# Mutating a minibinder against T cell receptor alpha variable 2

The target is T cell receptor alpha variable 2 from Cercopithecidae.

Target sequence: KDQVFQPSTVASSEGAMVEIFCNHSVSNAYNFFWYLHFPGCAPRLLVKGSKPSQQGRYNMTYERFSSSLLILQVDTAVYYCLVGDTH

Starting binder sequence: SSSSSLLIFIIKFKPDKDKGELVIKVIVQRGNGKVLAERTATIPLKEATKEEQYEAVKKLLEEMRDVLSEEMIEELLESFRDFLEFISQ

Structure prediction before any mutation:
Amino acid sequence: KDQVFQPSTVASSEGAMVEIFCNHSVSNAYNFFWYLHFPGCAPRLLVKGSKPSQQGRYNMTYERFSSSLLILQVDTAVYYCLVGDTH
Amino acid sequence: SSSSSLLIFIIKFKPDKDKGELVIKVIVQRGNGKVLAERTATIPLKEATKEEQYEAVKKLLEEMRDVLSEEMIEELLESFRDFLEFISQ
């Protein structure tokens, strides 16, 4: 009979999936802009527009007055949502 | 589980040209999606300079001291100032 002792804590990156939401009631704003700012880095635009979009681990959903950003592996950061009109 | 203990900060900007208003909402949330605090400020669009937006967010964050340390508030304000410079390019 083999005994295998493997007392270890396994850090799981799978538990870092988060969805964040941005809703509004601005009648002439059609686009969402999702930005990310990590401490010590420049802010950057992740995804934008008026339709579902994906860039790397960031997946944007779209409805007329609501967008969500699905983050497959969240890190400490500040997320910004802007809505606007690009007609 | 480091992701469930993380704080996520969401800052929403909603310029409404029809109403002439900028609505700014700040949300503090855990990595698991639980909202710890949420505050909203509204300022006139024609008065929405970078300094006015900064001061509005600063006031909202100072109202969240029950969930935010002074150090966190300072870090968020620094981030927000950098963001405002970035988007004004």

All structures and binding outcomes here are computed predictions, with no affinity measurements behind them.

## 1. F13I

Phe13, in the binder's first strand, lies against target Tyr80 and Leu82 and forms backbone hydrogen bonds with Cys81 and Val83. What happens when it becomes isoleucine?

Result: The variant is predicted to bind more tightly and becomes the best design so far. Ile13 gives up Tyr80 but keeps Leu82 and the backbone bonds. Binder Pro15 now touches Leu82, while Phe83 no longer does. Isoleucine favors strands, which may suit a position that pairs with a target strand.

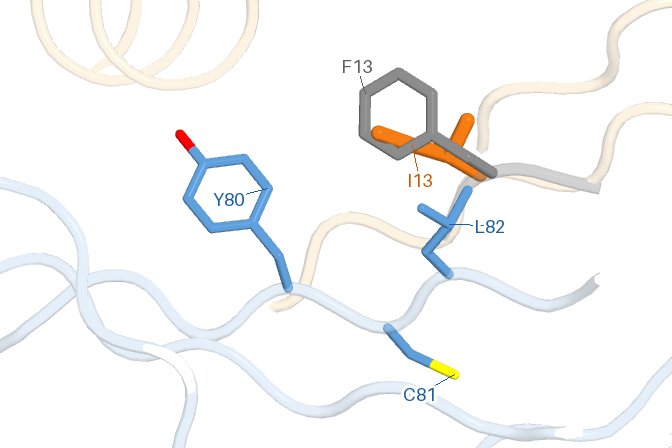
F13I near target Tyr80, Cys81 and Leu82, with the old side chain gray, the new one orange and target residues blue. In every panel, a dashed line is a polar contact in that particular model; the text follows the consensus of the predictions, so the two can differ.

## 2. G31N

Binder Gly31 sits in a loop, just grazing target Met17 and Val18. How does a polar asparagine fare here?

Result: It underperforms badly in silico and is dropped. The variant cannot be placed reliably on the target, so there are no contacts to explain the loss.

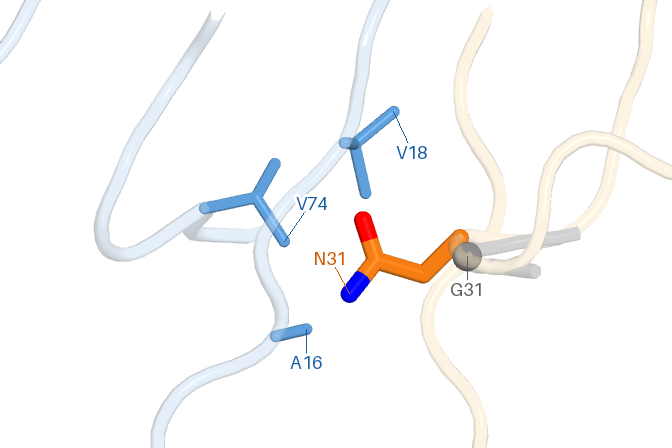
G31N overlaid on the earlier design's pose, near target Ala16, Val18 and Val74.

## 3. I11L

The binder's strand residue Ile11 touches target Val78 and Tyr80, and its backbone pairs with Tyr79 and Cys81. What does its isomer leucine do?

Result: I11L is predicted to destabilize the complex severely and is discarded. No trustworthy binding geometry emerges. Leucine is about as large and hydrophobic as isoleucine, so its particular shape may be the problem.

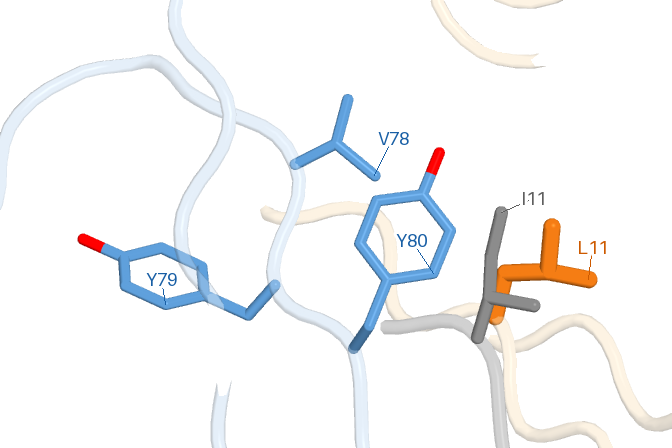
I11L overlaid on the earlier design's pose, near target Val78, Tyr79 and Tyr80.

## 4. L6P

Leu6, in the loop leading into the binder's first strand, currently touches target Thr76. What follows from placing proline here?

Result: Predicted binding is tighter, and L6P is carried forward. Pro6 rests against target Val74, Asp75 and Thr76. New backbone hydrogen bonds link binder Leu7 to Thr76 and Phe9 to Ala77, although Ile8 loses Val18 and Pro15 loses Leu82. A closer fit at the start of the strand plausibly accounts for the gain.

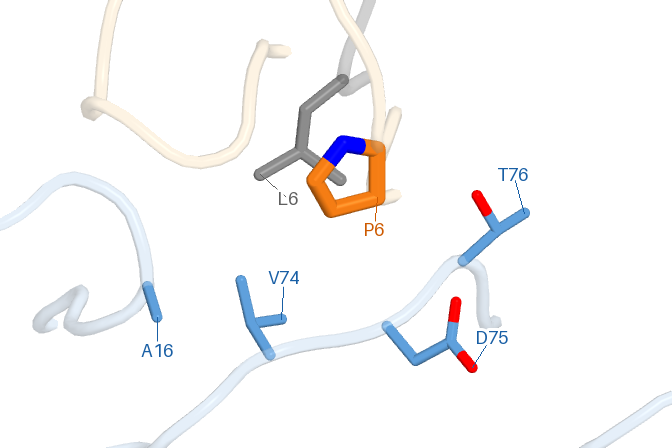
L6P near target Val74, Asp75 and Thr76.

## 5. K14I and D82E

Binder Lys14, in the first strand, contacts target His24 and Val83. Asp82, in the binder's second helix, only brushes His37 and Pro43. What happens when they become isoleucine and glutamate, respectively?

Result: The pair is predicted to stabilize the complex greatly, and both mutations are kept. Ile14 has the same partners as lysine, perhaps offering Val83 a better nonpolar surface. The longer Glu82 lies against His37 and hydrogen-bonds to it. This variant alone cannot apportion the credit.

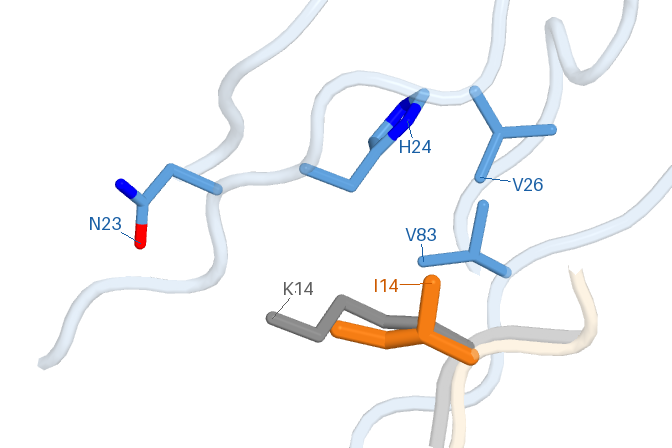
K14I near target Asn23, His24, Val26 and Val83.

## 6. L76A

Leu76, in the binder's second helix, makes only glancing contact with target Val78. Does trimming it to alanine matter?

Result: Predicted binding is about the same, and Leu76 stays. Ala76 has no consistent target partner, and binder Pro6 loses Thr76. The leucine's marginal contact apparently contributes little.

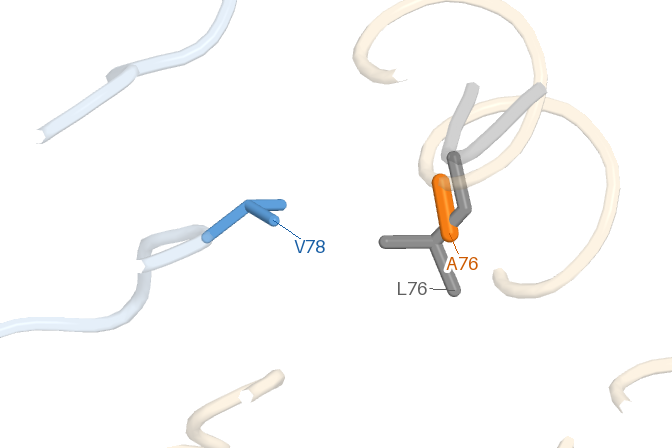
L76A near target Val78.

## 7. E82D

Binder Glu82 touches and hydrogen-bonds to target His37. What is the effect of returning to the shorter aspartate?

Result: The variant performs on par with the best design so far in silico, so Glu82 remains. Asp82 still touches His37 but lacks the hydrogen bond. Because undoing D82E costs so little, K14I probably supplied most of the gain in variant 5.

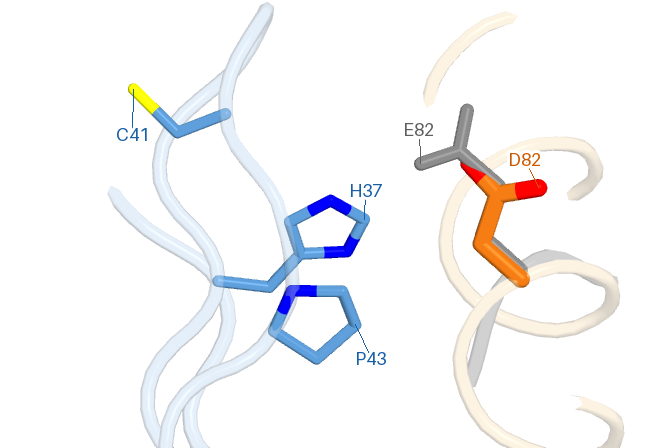
E82D near target His37, Cys41 and Pro43.

## 8. E82H

What if the binder's Glu82, with its hydrogen bond to target His37, becomes histidine instead?

Result: No real change in stability is predicted, and the mutation is not adopted. His82 lies against His37 and Pro43 without the hydrogen bond. This helix position seems not to need a negative charge.

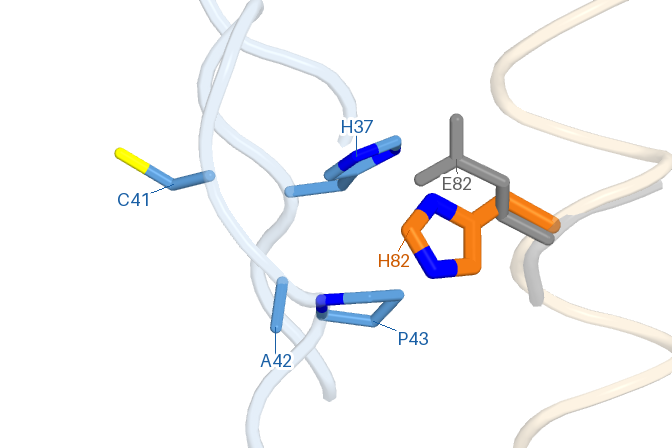
E82H near target His37, Cys41, Ala42 and Pro43.

## 9. I11M

Binder Ile11 still sits against target Val78 and Tyr80 within the paired strands. How does unbranched methionine compare?

Result: The two are predicted to bind about equally, and isoleucine is retained. Met11 preserves those contacts and the backbone bonds to Tyr79 and Cys81, while binder Asp18 gains a hydrogen bond to Asn28. A flexible methionine may adapt where leucine's forked end cannot.

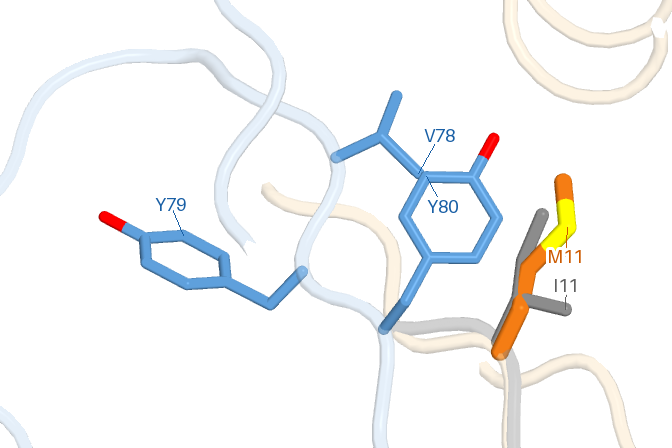
I11M near target Val78, Tyr79 and Tyr80.

## 10. F83I

Phe83, in the binder's second helix, meets the rings of target Tyr35 and Tyr80. What does an aliphatic isoleucine do in its place?

Result: It neither outperforms nor underperforms in silico, and Phe83 stays. Ile83 touches both tyrosines and also Pro43. Binder Leu76 settles against Val78, while Phe80 loses its packing with Tyr80. Hydrophobic coverage seems to matter more here than an aromatic ring.

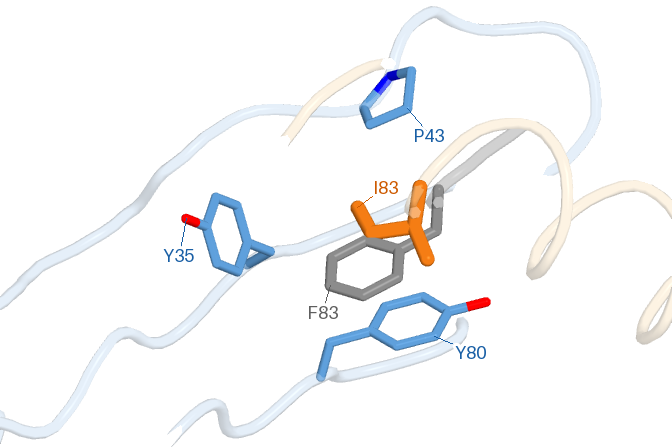
F83I near target Tyr35, Pro43 and Tyr80.

## 11. F9A

The binder's strand residue Phe9 touches target Val78 and makes backbone hydrogen bonds with Ala77 and Tyr79. What happens when alanine replaces it?

Result: Predicted affinity holds steady, and the best design so far is unchanged. Ala9 keeps all these interactions, suggesting that the position works mainly through its backbone.

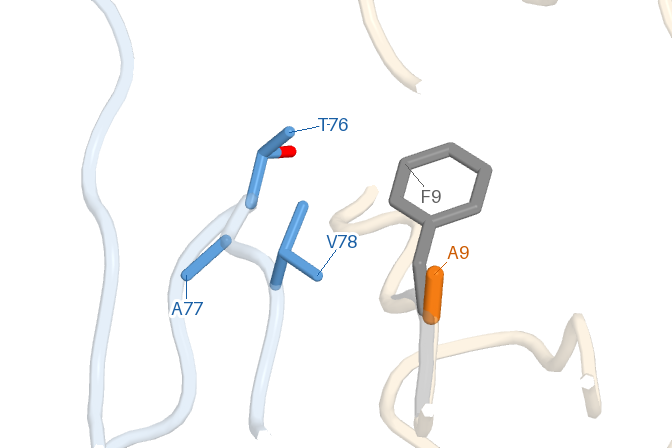
F9A near target Thr76, Ala77 and Val78.

## 12. G31L

The binder's loop residue Gly31 now skims target Met17, Val18 and Val74. How does leucine fare here?

Result: The complex is predicted to be about as stable as before, and glycine is kept. Leu31 touches Val74 and binder Leu76 touches Val78, but Pro6 loses Asp75 and Thr76. Since leucine fits, size alone cannot explain the asparagine result. A polar amide may be poorly suited to these nonpolar neighbors.

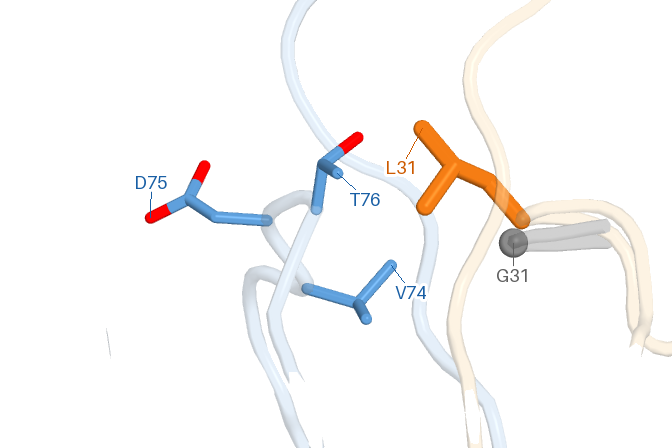
G31L near target Val74, Asp75 and Thr76.

## 13. L7M and E82H

Leu7, in the binder's first strand, hydrogen-bonds through its backbone to target Thr76, and Glu82 bonds to His37. What do methionine at 7 and histidine at 82 do together?

Result: In silico the variant roughly matches the best design so far, and neither mutation is kept. Met7 retains the backbone bond, which needs no particular side chain. His82 again lies against His37 and Pro43.

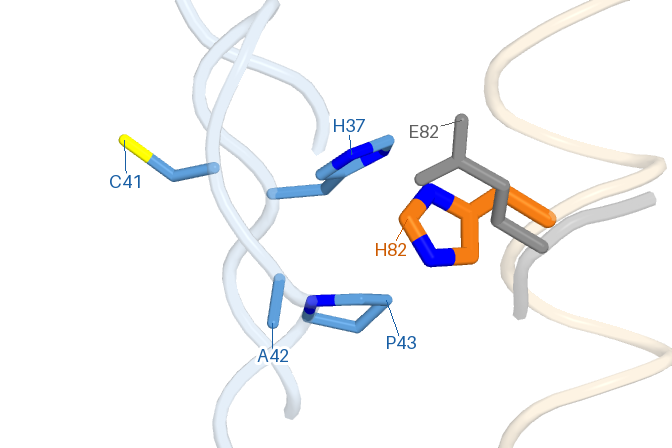
E82H near target His37, Cys41, Ala42 and Pro43.

## 14. S4A

Ser4, in the binder's N-terminal loop, has no lasting contact with the target. Does removing its hydroxyl make a difference?

Result: Predicted binding is essentially unchanged, so serine stays. Ala4 does not engage the target either, and the position appears to lie outside the interface.

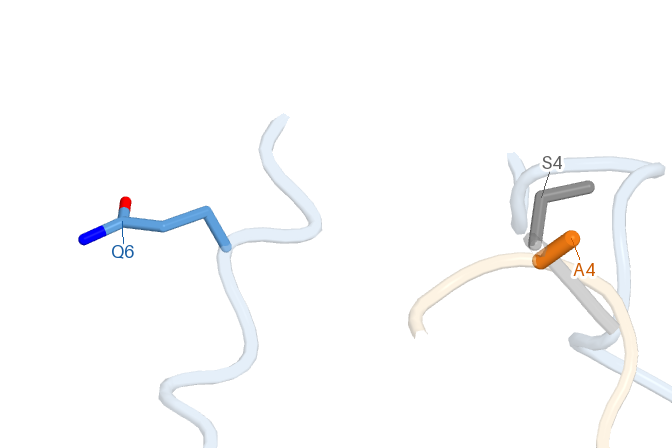
S4A with target Gln6.

## 15. F9Y and I11V

Binder Phe9 and Ile11 both pair with the target's strand and touch Val78, and Ile11 also touches Tyr80. What happens with tyrosine at 9 and valine at 11?

Result: The variant is predicted to bind about as tightly and is not taken forward. Tyr9 keeps the phenylalanine's contacts. The shorter Val11 loses Val78 but retains Tyr80 and the backbone bonds, and binder Asp18 gains a hydrogen bond to Asn28. The intact strand pairing probably explains the tolerance.

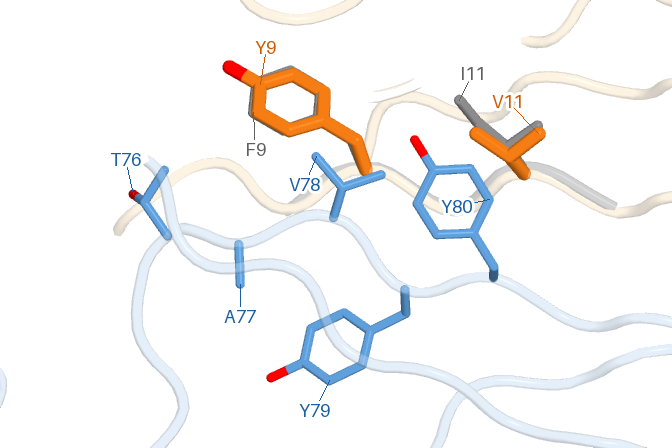
F9Y and I11V near target Thr76, Ala77, Val78, Tyr79 and Tyr80.

## 16. P6K and E82D

Binder Pro6 rests against target Val74, Asp75 and Thr76, while Glu82 bonds to His37. How does the design respond to lysine at 6 and aspartate at 82?

Result: Predicted stability is similar, and both mutations are set aside. Lys6 loses Val74 and Thr76 but forms a salt bridge with Asp75, and Asp82 touches His37 without a hydrogen bond. E82D was neutral alone, so the charge pair may make up for the lost proline contacts.

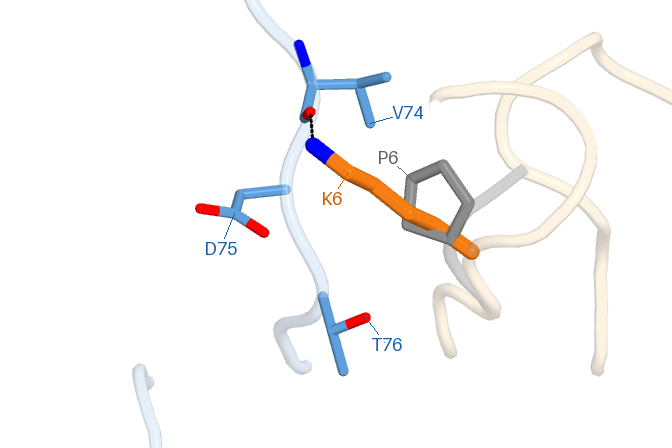
P6K near target Val74, Asp75 and Thr76.

## 17. P6L and I87Y

Binder Pro6 contacts target Val74, Asp75 and Thr76, and Ile87, in the second helix, contacts Tyr35. What comes of leucine at 6 combined with tyrosine at 87?

Result: This variant is predicted to bind more weakly and is dropped. Leu6 only grazes Thr76, and binder Leu7 loses its backbone bond there. Tyr87 trades Tyr35 for Leu82. Added contacts from binder Leu76 to Val78 and from Phe83 to Pro43 and Leu82 do not make up the difference. Reversing the helpful L6P probably contributes, but the effect of I87Y is not isolated.

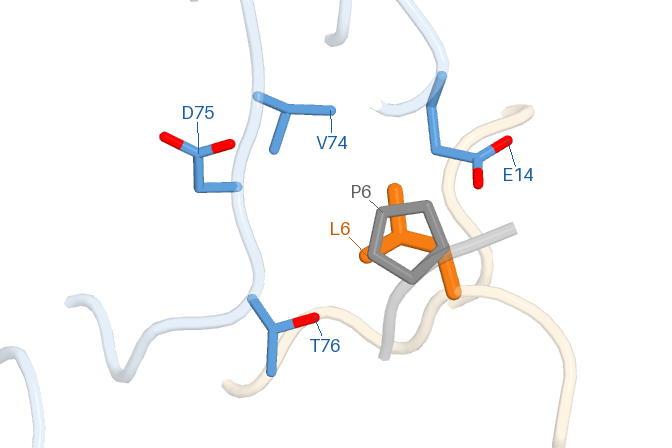
P6L near target Val74, Asp75 and Thr76.

## 18. K12R

Lys12, in the binder's first strand, lies against target Cys22. What does arginine, with the same charge, do here?

Result: Computed binding stays level, and lysine is retained. Arg12 keeps Cys22 and adds hydrogen bonds to Asn23 and the Phe21 backbone, while binder Phe83 gains Leu82. However, binder Ile13 loses its backbone bond to Val83, and Lys17 loses its salt bridge to Asp85. The gains and losses may cancel.

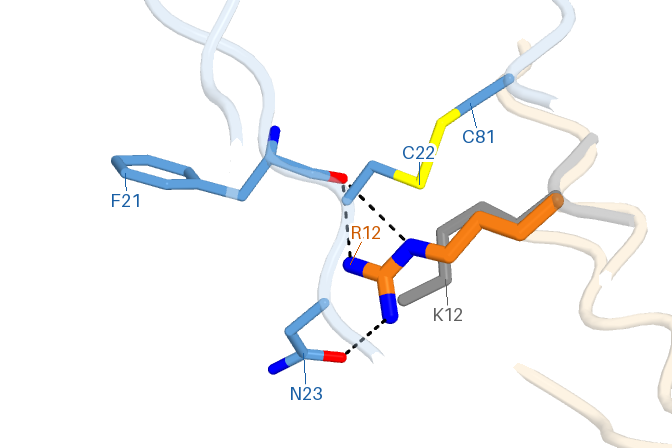
K12R near target Phe21, Cys22, Asn23 and Cys81.

## The final design

The best design overall is variant 5, carrying L6P, F13I, K14I and D82E. It is predicted to bind much more tightly than the starting binder, with a confidently modelled interface.

Final binder sequence: SSSSSPLIFIIKIIPDKDKGELVIKVIVQRGNGKVLAERTATIPLKEATKEEQYEAVKKLLEEMRDVLSEEMIEELLESFREFLEFISQ

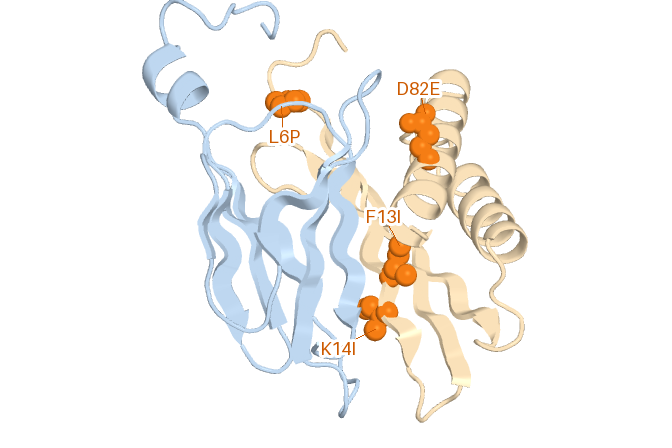
The whole final complex, with the target pale blue, the binder pale orange and the side chains that differ from the start as orange spheres.

## What this target wants from a binder

The predictions favor a binder strand whose positions 9, 11 and 13 pair, backbone to backbone, with target Ala77, Tyr79, Cys81 and Val83. Isoleucine is favored over phenylalanine at 13, beside target Leu82, and probably over lysine at 14, beside His24 and Val83. Position 11 accepts isoleucine or methionine, and valine when tested with Tyr9, whereas position 9 can be small or aromatic. Binder Ile8 and Ile10 add nonpolar contacts with target Val74, Tyr79 and Ile20, though neither was varied. At position 6, proline fits the target's Val74–Thr76 loop, and lysine paired with Asp75 appears comparable.

The binder's second helix covers target Tyr35, His37, Pro43 and Tyr80, using polar Ser79 and hydrophobic residues at 80, 83, 86 and 87. Position 83 takes phenylalanine or isoleucine, and position 82 takes glutamate, aspartate or histidine.

The predictions most strongly disfavor leucine at binder position 11 and asparagine at 31. They also disfavor leucine at 6, alone or with tyrosine at 87. An added side-chain hydrogen bond, as at 12 or 82, does not by itself bring tighter predicted binding.